The binder covers an exposed strand edge and a neighbouring loop on a phage late control D family protein from an unclassified Wolbachia. The strand offers backbone hydrogen bonds, with a hydrophobic patch toward one end and charged residues toward the other. The binder is a 78-residue miniprotein.

Target sequence, possibly a single domain: MFIPKGAAKSATGKALGTTTIRPQDTINWKVHFTVRDKYNSVIAKWHSYEKGEPISETVGSGEPSYPIQTIYPNAESALSAANAKFKQLQRNNETLEMTIPGNPELFAEAKLNLVGFNQDIDGEWVIDRAEHTLNSAGYLTTLSASLSKY

Starting binder: MTDEEADKILKQFEEQILKNHGLRIKLDLAKLHKFELRVRDKGGKPQVIILERLSENEIYIRFTPETALRAERERAAQ

The two are predicted to dock like this:
């Protein structure tokens, strides 16, 4: 039987909507790496009619660089696309899937504070999706989350 | 788990949904079939709450951003 809402969380004194989880609190967990092309920069090109050849805009610094194949109509569009792609590539580093004993305080956009897993996993995560299953075997919560870092 | 235990947990979800999404609902274990609640939180992203009885003995509750659900359903339709 799982405990009532908020009983264990309130004892920690943490901010509203943050749940602290240690490995022993979980039934199982898995951190999934998107196969990470470690791009340190993104390059987008735009067509300058005045120069007659594409001009590159770069977001980030260093190699390897991700080349966007689209050629944009102006520098602003190229830079905007490069920034968006750079953010996308940075977000594909880690996702978490976790099954724990049922906890009704876990829902989308709630935060997790992972403690005691390892250096690469510990820290703050934001729940992307939370699924709760209640049946004769008990109550389980399965969630997916993304690293909050900031 | 017993029906009493399940009802207790459902009441916790009623309270959480009211607190976090401003939506007053009543979940009746005996009458629950399937419904989707589309909520627009103050200052938050649009959310979808799916509540479904999967079988006589199994209840499923999912909280997900609307955009994530839409993307998932678009992939499944292909």

All structures and binding effects here are predicted by computer, not measured in a laboratory.

At the start, the binder's third strand pairs with the target's edge: binder Ile59, Ile61 and Phe63 make backbone hydrogen bonds to target Leu134, His132 and Ala130, respectively. The binder's first helix lies against target Pro104, Phe107, Leu134 and Tyr139. Each trial alters the parent sequence, meaning the best design so far, and is compared with it.

The first trial changes threonine 64 to phenylalanine, and the result is expected to be a stronger binder. Both side chains, on the third strand, only graze target Ala108, Asp128 and Arg129. Elsewhere, binder Tyr60 gains packing on target Thr133 and binder Glu72 on target Arg129, while binder Tyr60 and Arg62 lose their polar bonds to target Glu131. These mixed shifts do not clearly explain the gain. Phe64 enters the parent sequence.

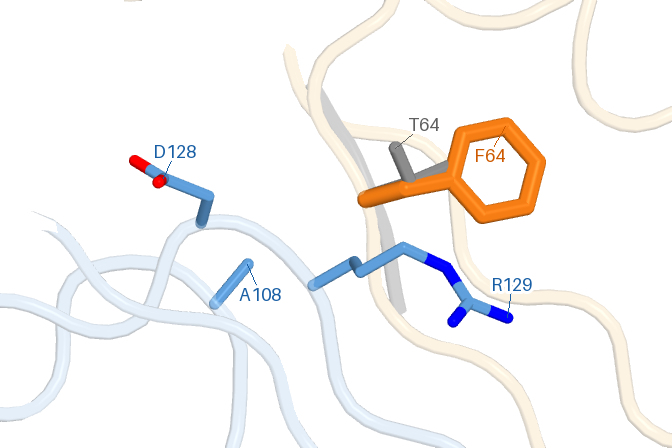
Threonine 64 to phenylalanine near target Ala108, Asp128 and Arg129, with the old side chain gray, the new one orange and target residues blue. Dashes in these pictures mark polar contacts in a single prediction; the discussion ignores those that don't recur across predictions.

Trial 2 combines methionine 1 to glycine with asparagine 20 to glycine, giving what is expected to be a far weaker binder. In the parent, Met1 rests on target Leu134, Gly138 and Tyr139, and Asn20, in the first helix, on target Phe107. The variant has no reliable modelled placement. Glycine removes side-chain packing and loosens the backbone, but either replacement could be responsible.

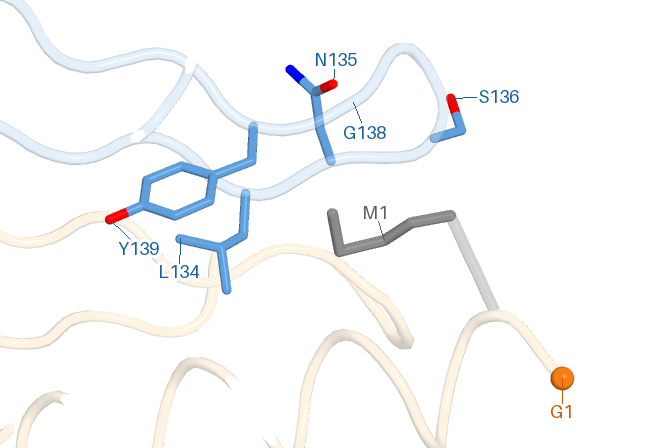
Methionine 1 to glycine, overlaid on the earlier pose, near target Leu134, Gly138 and Tyr139.

Trial 3 changes phenylalanine 13 to isoleucine and asparagine 20 to methionine. A weaker binder is expected. From the first helix, Phe13 reaches target Pro104, His132 and Tyr139, whereas Ile13 reaches only Pro104. Met20 keeps the contact with target Phe107. Lost ring packing is a plausible cause, though the replacements are not tested separately.

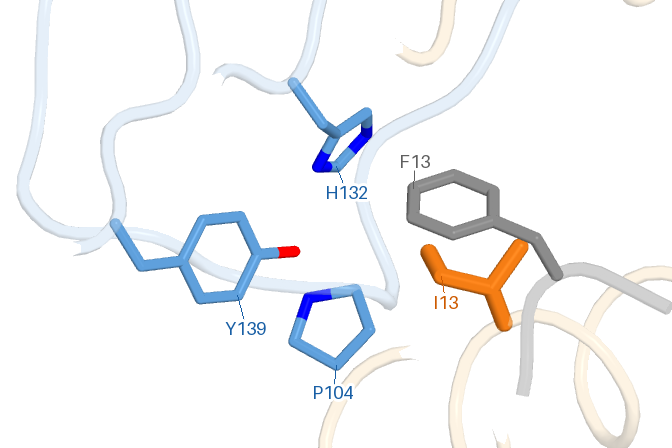
Phenylalanine 13 to isoleucine beside target Pro104, His132 and Tyr139.

With isoleucine 9 to arginine, trial 4 is expected to yield a much weaker binder. Ile9, in the first helix, packs against target Leu134 and Tyr139, and the variant cannot be placed with confidence. A long, charged side chain probably suits this hydrophobic patch poorly.

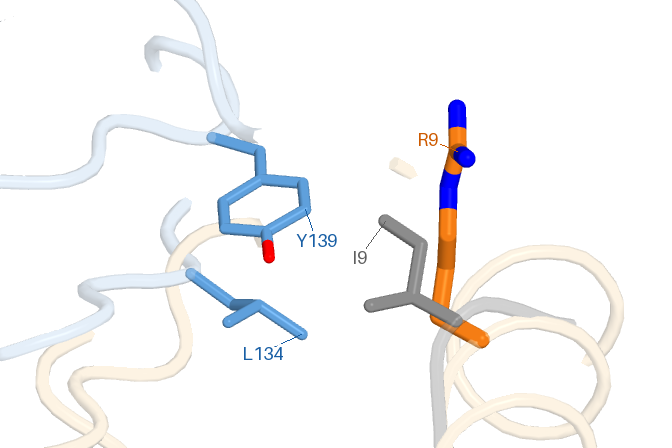
Isoleucine 9 to arginine, overlaid on the earlier pose, near target Leu134 and Tyr139.

Trial 5 takes arginine 62 to tyrosine, and the variant is expected to be a far weaker binder. Arg62 extends from the pairing strand to lie against target Glu131. No dependable pose emerges with tyrosine, perhaps because a neutral ring complements that acidic neighbour less well.

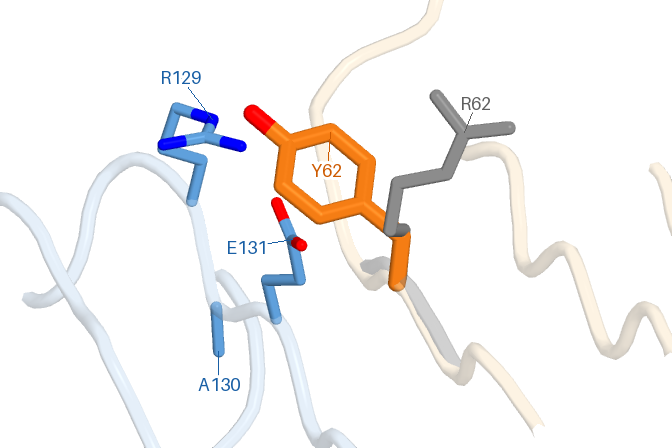
Arginine 62 to tyrosine, overlaid on the earlier pose, near target Arg129, Ala130 and Glu131.

In trial 6, glutamate 58 to histidine and isoleucine 61 to valine are expected to make a much weaker binder. Both sit on the third strand, where Glu58 touches target Asn135 and Ile61 bonds to the backbone of target His132. The variant's position is uncertain. Valine can make the same backbone bonds, so altered side-chain packing or charge may be the cause.

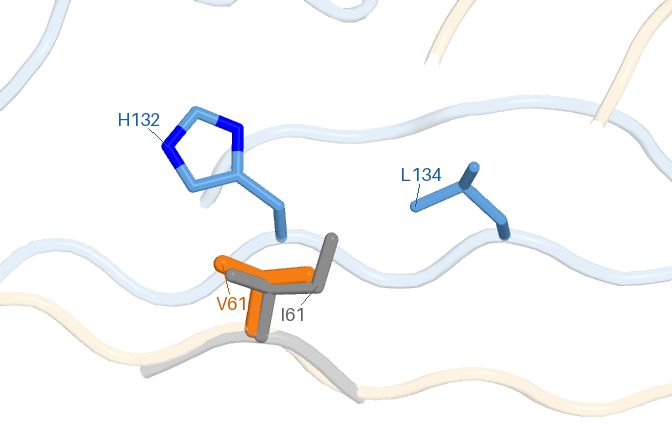
Isoleucine 61 to valine beside target His132 and Leu134.

Trial 7 pairs phenylalanine 13 to histidine with lysine 45 to arginine. This design is expected to be a stronger binder. His13 still packs on target Pro104 and His132, and now hydrogen-bonds to Tyr139. On the second strand, Lys45 has no steady target contact, but Arg45 forms a salt bridge with target Glu109. Histidine offers a flat ring with polar atoms, and arginine a broad charged tip, so either could contribute. Both are carried forward.

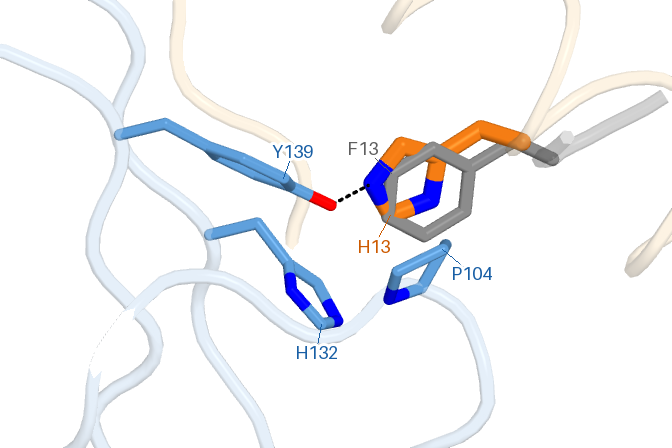
Phenylalanine 13 to histidine beside target Pro104, His132 and Tyr139.

Valine 48 to glycine and isoleucine 59 to valine make up trial 8, which is expected to give a far weaker binder. Val48, on the second strand, makes no lasting target contact, while Ile59 pairs with the backbone of target Leu134. The variant finds no convincing pose. Trimming both side chains may undermine the binder's own sheet.

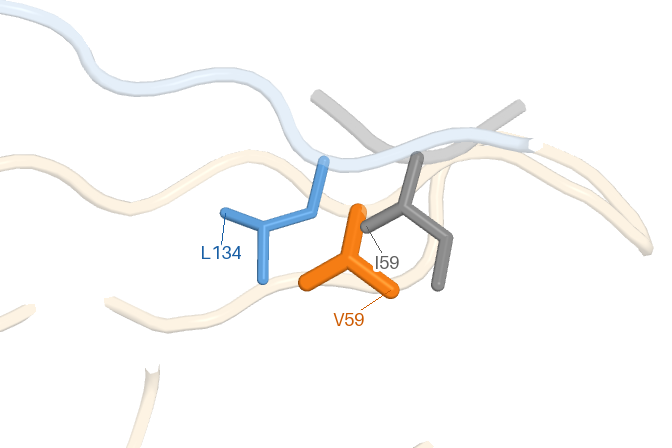
Isoleucine 59 to valine beside target Leu134.

Trial 9 changes arginine 62 to threonine, and a much weaker binder is expected. The parent's Arg62 packs on target Glu131, despite lying near the like charge of target Arg129. Threonine, like tyrosine, leaves no reliable pose. Together they suggest that arginine's flexible reach or positive charge matters here.

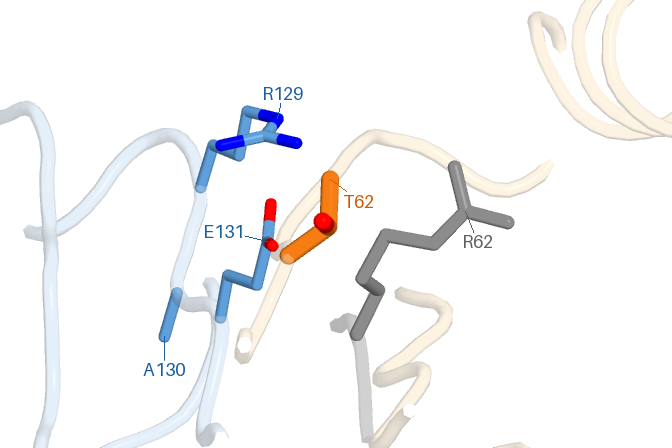
Arginine 62 to threonine, overlaid on the earlier pose, near target Arg129, Ala130 and Glu131.

Lysine 42 to arginine, in trial 10, is expected to produce a far weaker binder. Lys42 sits in a loop and only brushes target Leu16, yet the variant cannot be confidently positioned. The charge is unchanged, and the contacts offer no explanation.

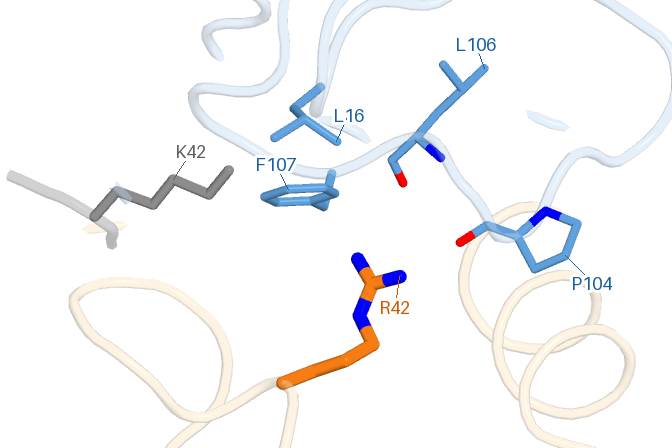
Lysine 42 to arginine, overlaid on the earlier pose, near target Leu16, Pro104, Leu106 and Phe107.

Trial 11 joins glutamine 47 to asparagine with phenylalanine 64 to isoleucine. The pair is expected to make a much weaker binder. Gln47, on the second strand, lightly touches target Ala108 and Glu109, and Phe64 is similarly peripheral. The variant has no trustworthy pose, and this trial alone cannot apportion the loss.

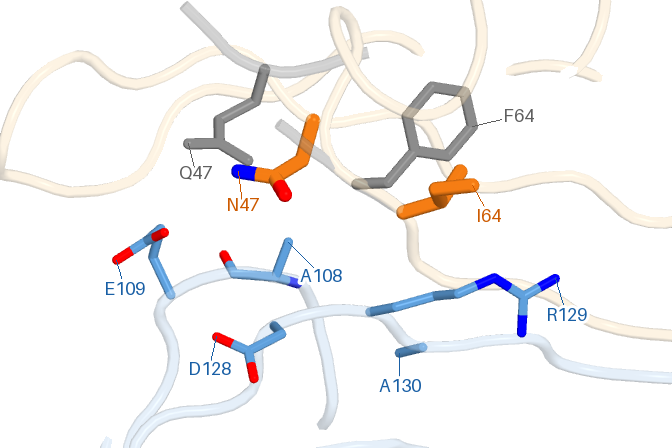
Glutamine 47 to asparagine and phenylalanine 64 to isoleucine, overlaid on the earlier pose, near target Ala108, Glu109, Asp128 and Arg129.

After isoleucine 61 to threonine and phenylalanine 63 to glutamine in trial 12, the design is expected to be a far weaker binder. Besides pairing backbones, Ile61 packs on target His132, and Phe63 on Phe107, Ala108 and His132. No credible placement remains. Polar side chains likely fit this nonpolar packing badly, although their separate effects are unknown.

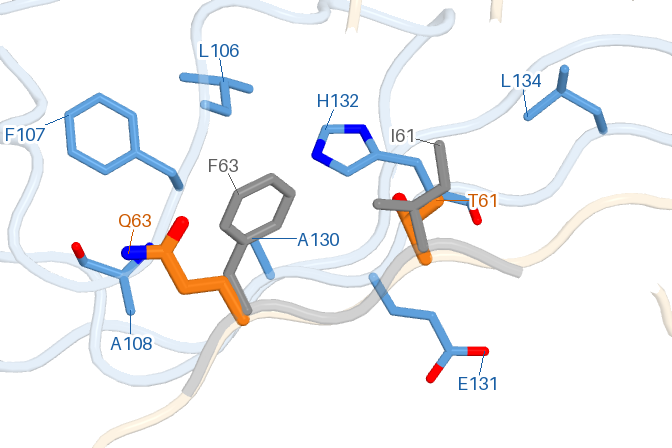
Isoleucine 61 to threonine and phenylalanine 63 to glutamine, overlaid on the earlier pose, near target Phe107, Ala108 and His132.

Trial 13 makes phenylalanine 64 to isoleucine alone, and this is expected to be a much weaker binder. Phe64's faint contacts with target Ala108, Asp128 and Arg129 hardly account for the variant's lack of a reliable pose. Since phenylalanine outperforms both threonine and isoleucine, its ring may support the local structure better than a β-branched side chain.

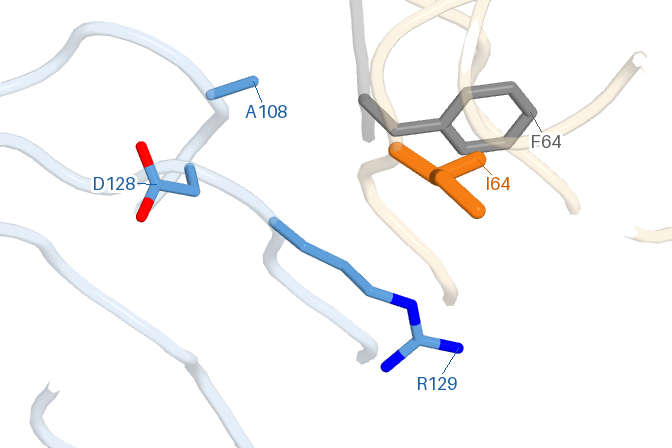
Phenylalanine 64 to isoleucine, overlaid on the earlier pose, near target Ala108, Asp128 and Arg129.

Trial 14 brings glutamine 12 to histidine and glutamate 72 to lysine, with a far weaker binder expected. Gln12, in the first helix, lies against target Pro104, and Glu72, in the second, forms a salt bridge with target Arg129. The variant's pose is unresolved. Reversing that charge could turn attraction into repulsion, but His12 may also contribute.

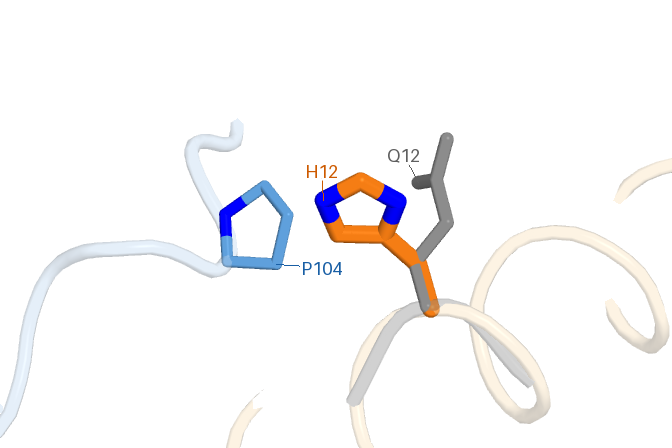
Glutamine 12 to histidine, overlaid on the earlier pose, near target Pro104.

In trial 15, glutamine 47 to asparagine by itself is expected to give a much weaker binder. Gln47 only skims target Ala108 and Glu109, yet the variant has no dependable placement. Asparagine's amide may fall short of Glu109, though such light contacts leave the size of the loss unexplained.

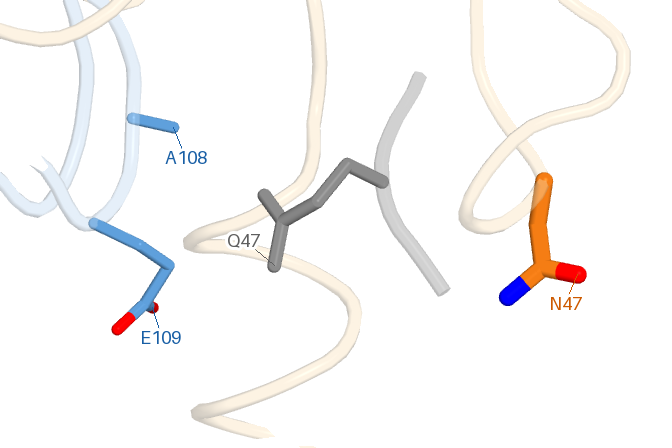
Glutamine 47 to asparagine, overlaid on the earlier pose, near target Ala108 and Glu109.

Trial 16 changes glycine 43 to leucine and threonine 67 to arginine, and the outcome is expected to be a stronger binder. Loop position 43 has no steady target contact before or after. Thr67, in the second helix, also has none, but Arg67 forms a salt bridge with target Glu109. Binder Arg45 gains packing and a hydrogen bond to that residue's backbone, and binder Gln47 now hydrogen-bonds to Glu109 too. This network plausibly explains the gain, though a structural effect of Leu43 cannot be excluded. Both replacements are kept.

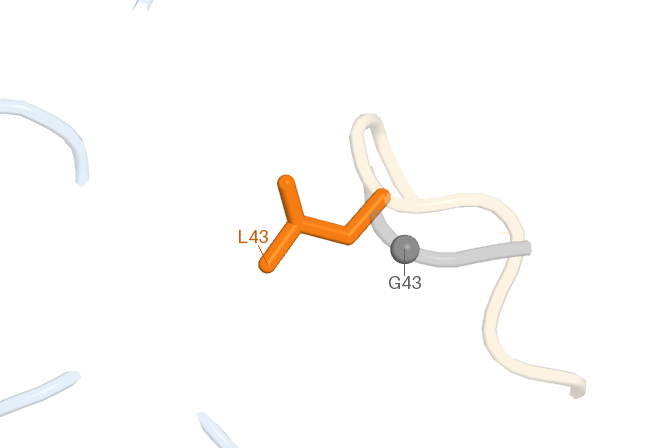
Glycine 43 to leucine, with the old binder overlaid on the new pose and no target residue close enough to draw.

The best design overall carries His13, Leu43, Arg45, Phe64 and Arg67. It is expected to be a far stronger binder than the starting design, and its interface is predicted with confidence.

Final binder: MTDEEADKILKQHEEQILKNHGLRIKLDLAKLHKFELRVRDKLGRPQVIILERLSENEIYIRFFPERALRAERERAAQ

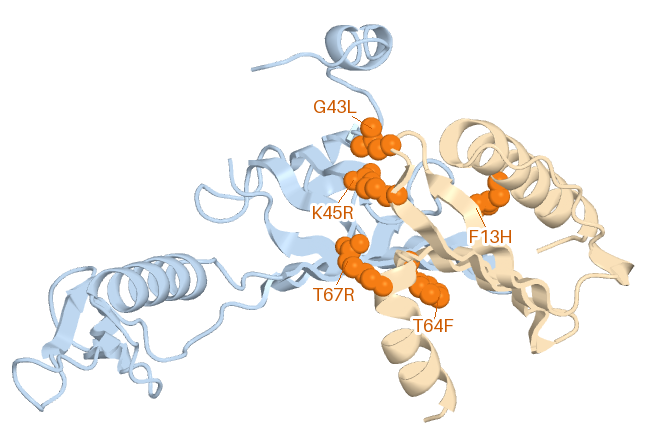
The whole final complex, with the target pale blue, the binder pale orange and side chains that differ from the start as orange spheres.

For this target, the predictions favor a binder strand paired with target Ala130, His132 and Leu134, carrying isoleucines at 59 and 61, arginine at 62 and phenylalanines at 63 and 64. They favor hydrophobic binder Met1 and Ile9 over target Leu134 and Tyr139, and a ring at binder position 13, with histidine able to hydrogen-bond to Tyr139. The preferred charge pattern surrounds target Glu109 with binder Arg45, Arg67 and Gln47, and sets binder Glu72 against target Arg129. The predictions discourage charge in the hydrophobic patch, smaller or polar substitutes for the strand's hydrophobic residues, and probably a positive residue at 72. They also caution against seemingly mild replacements of binder Lys42 and Gln47.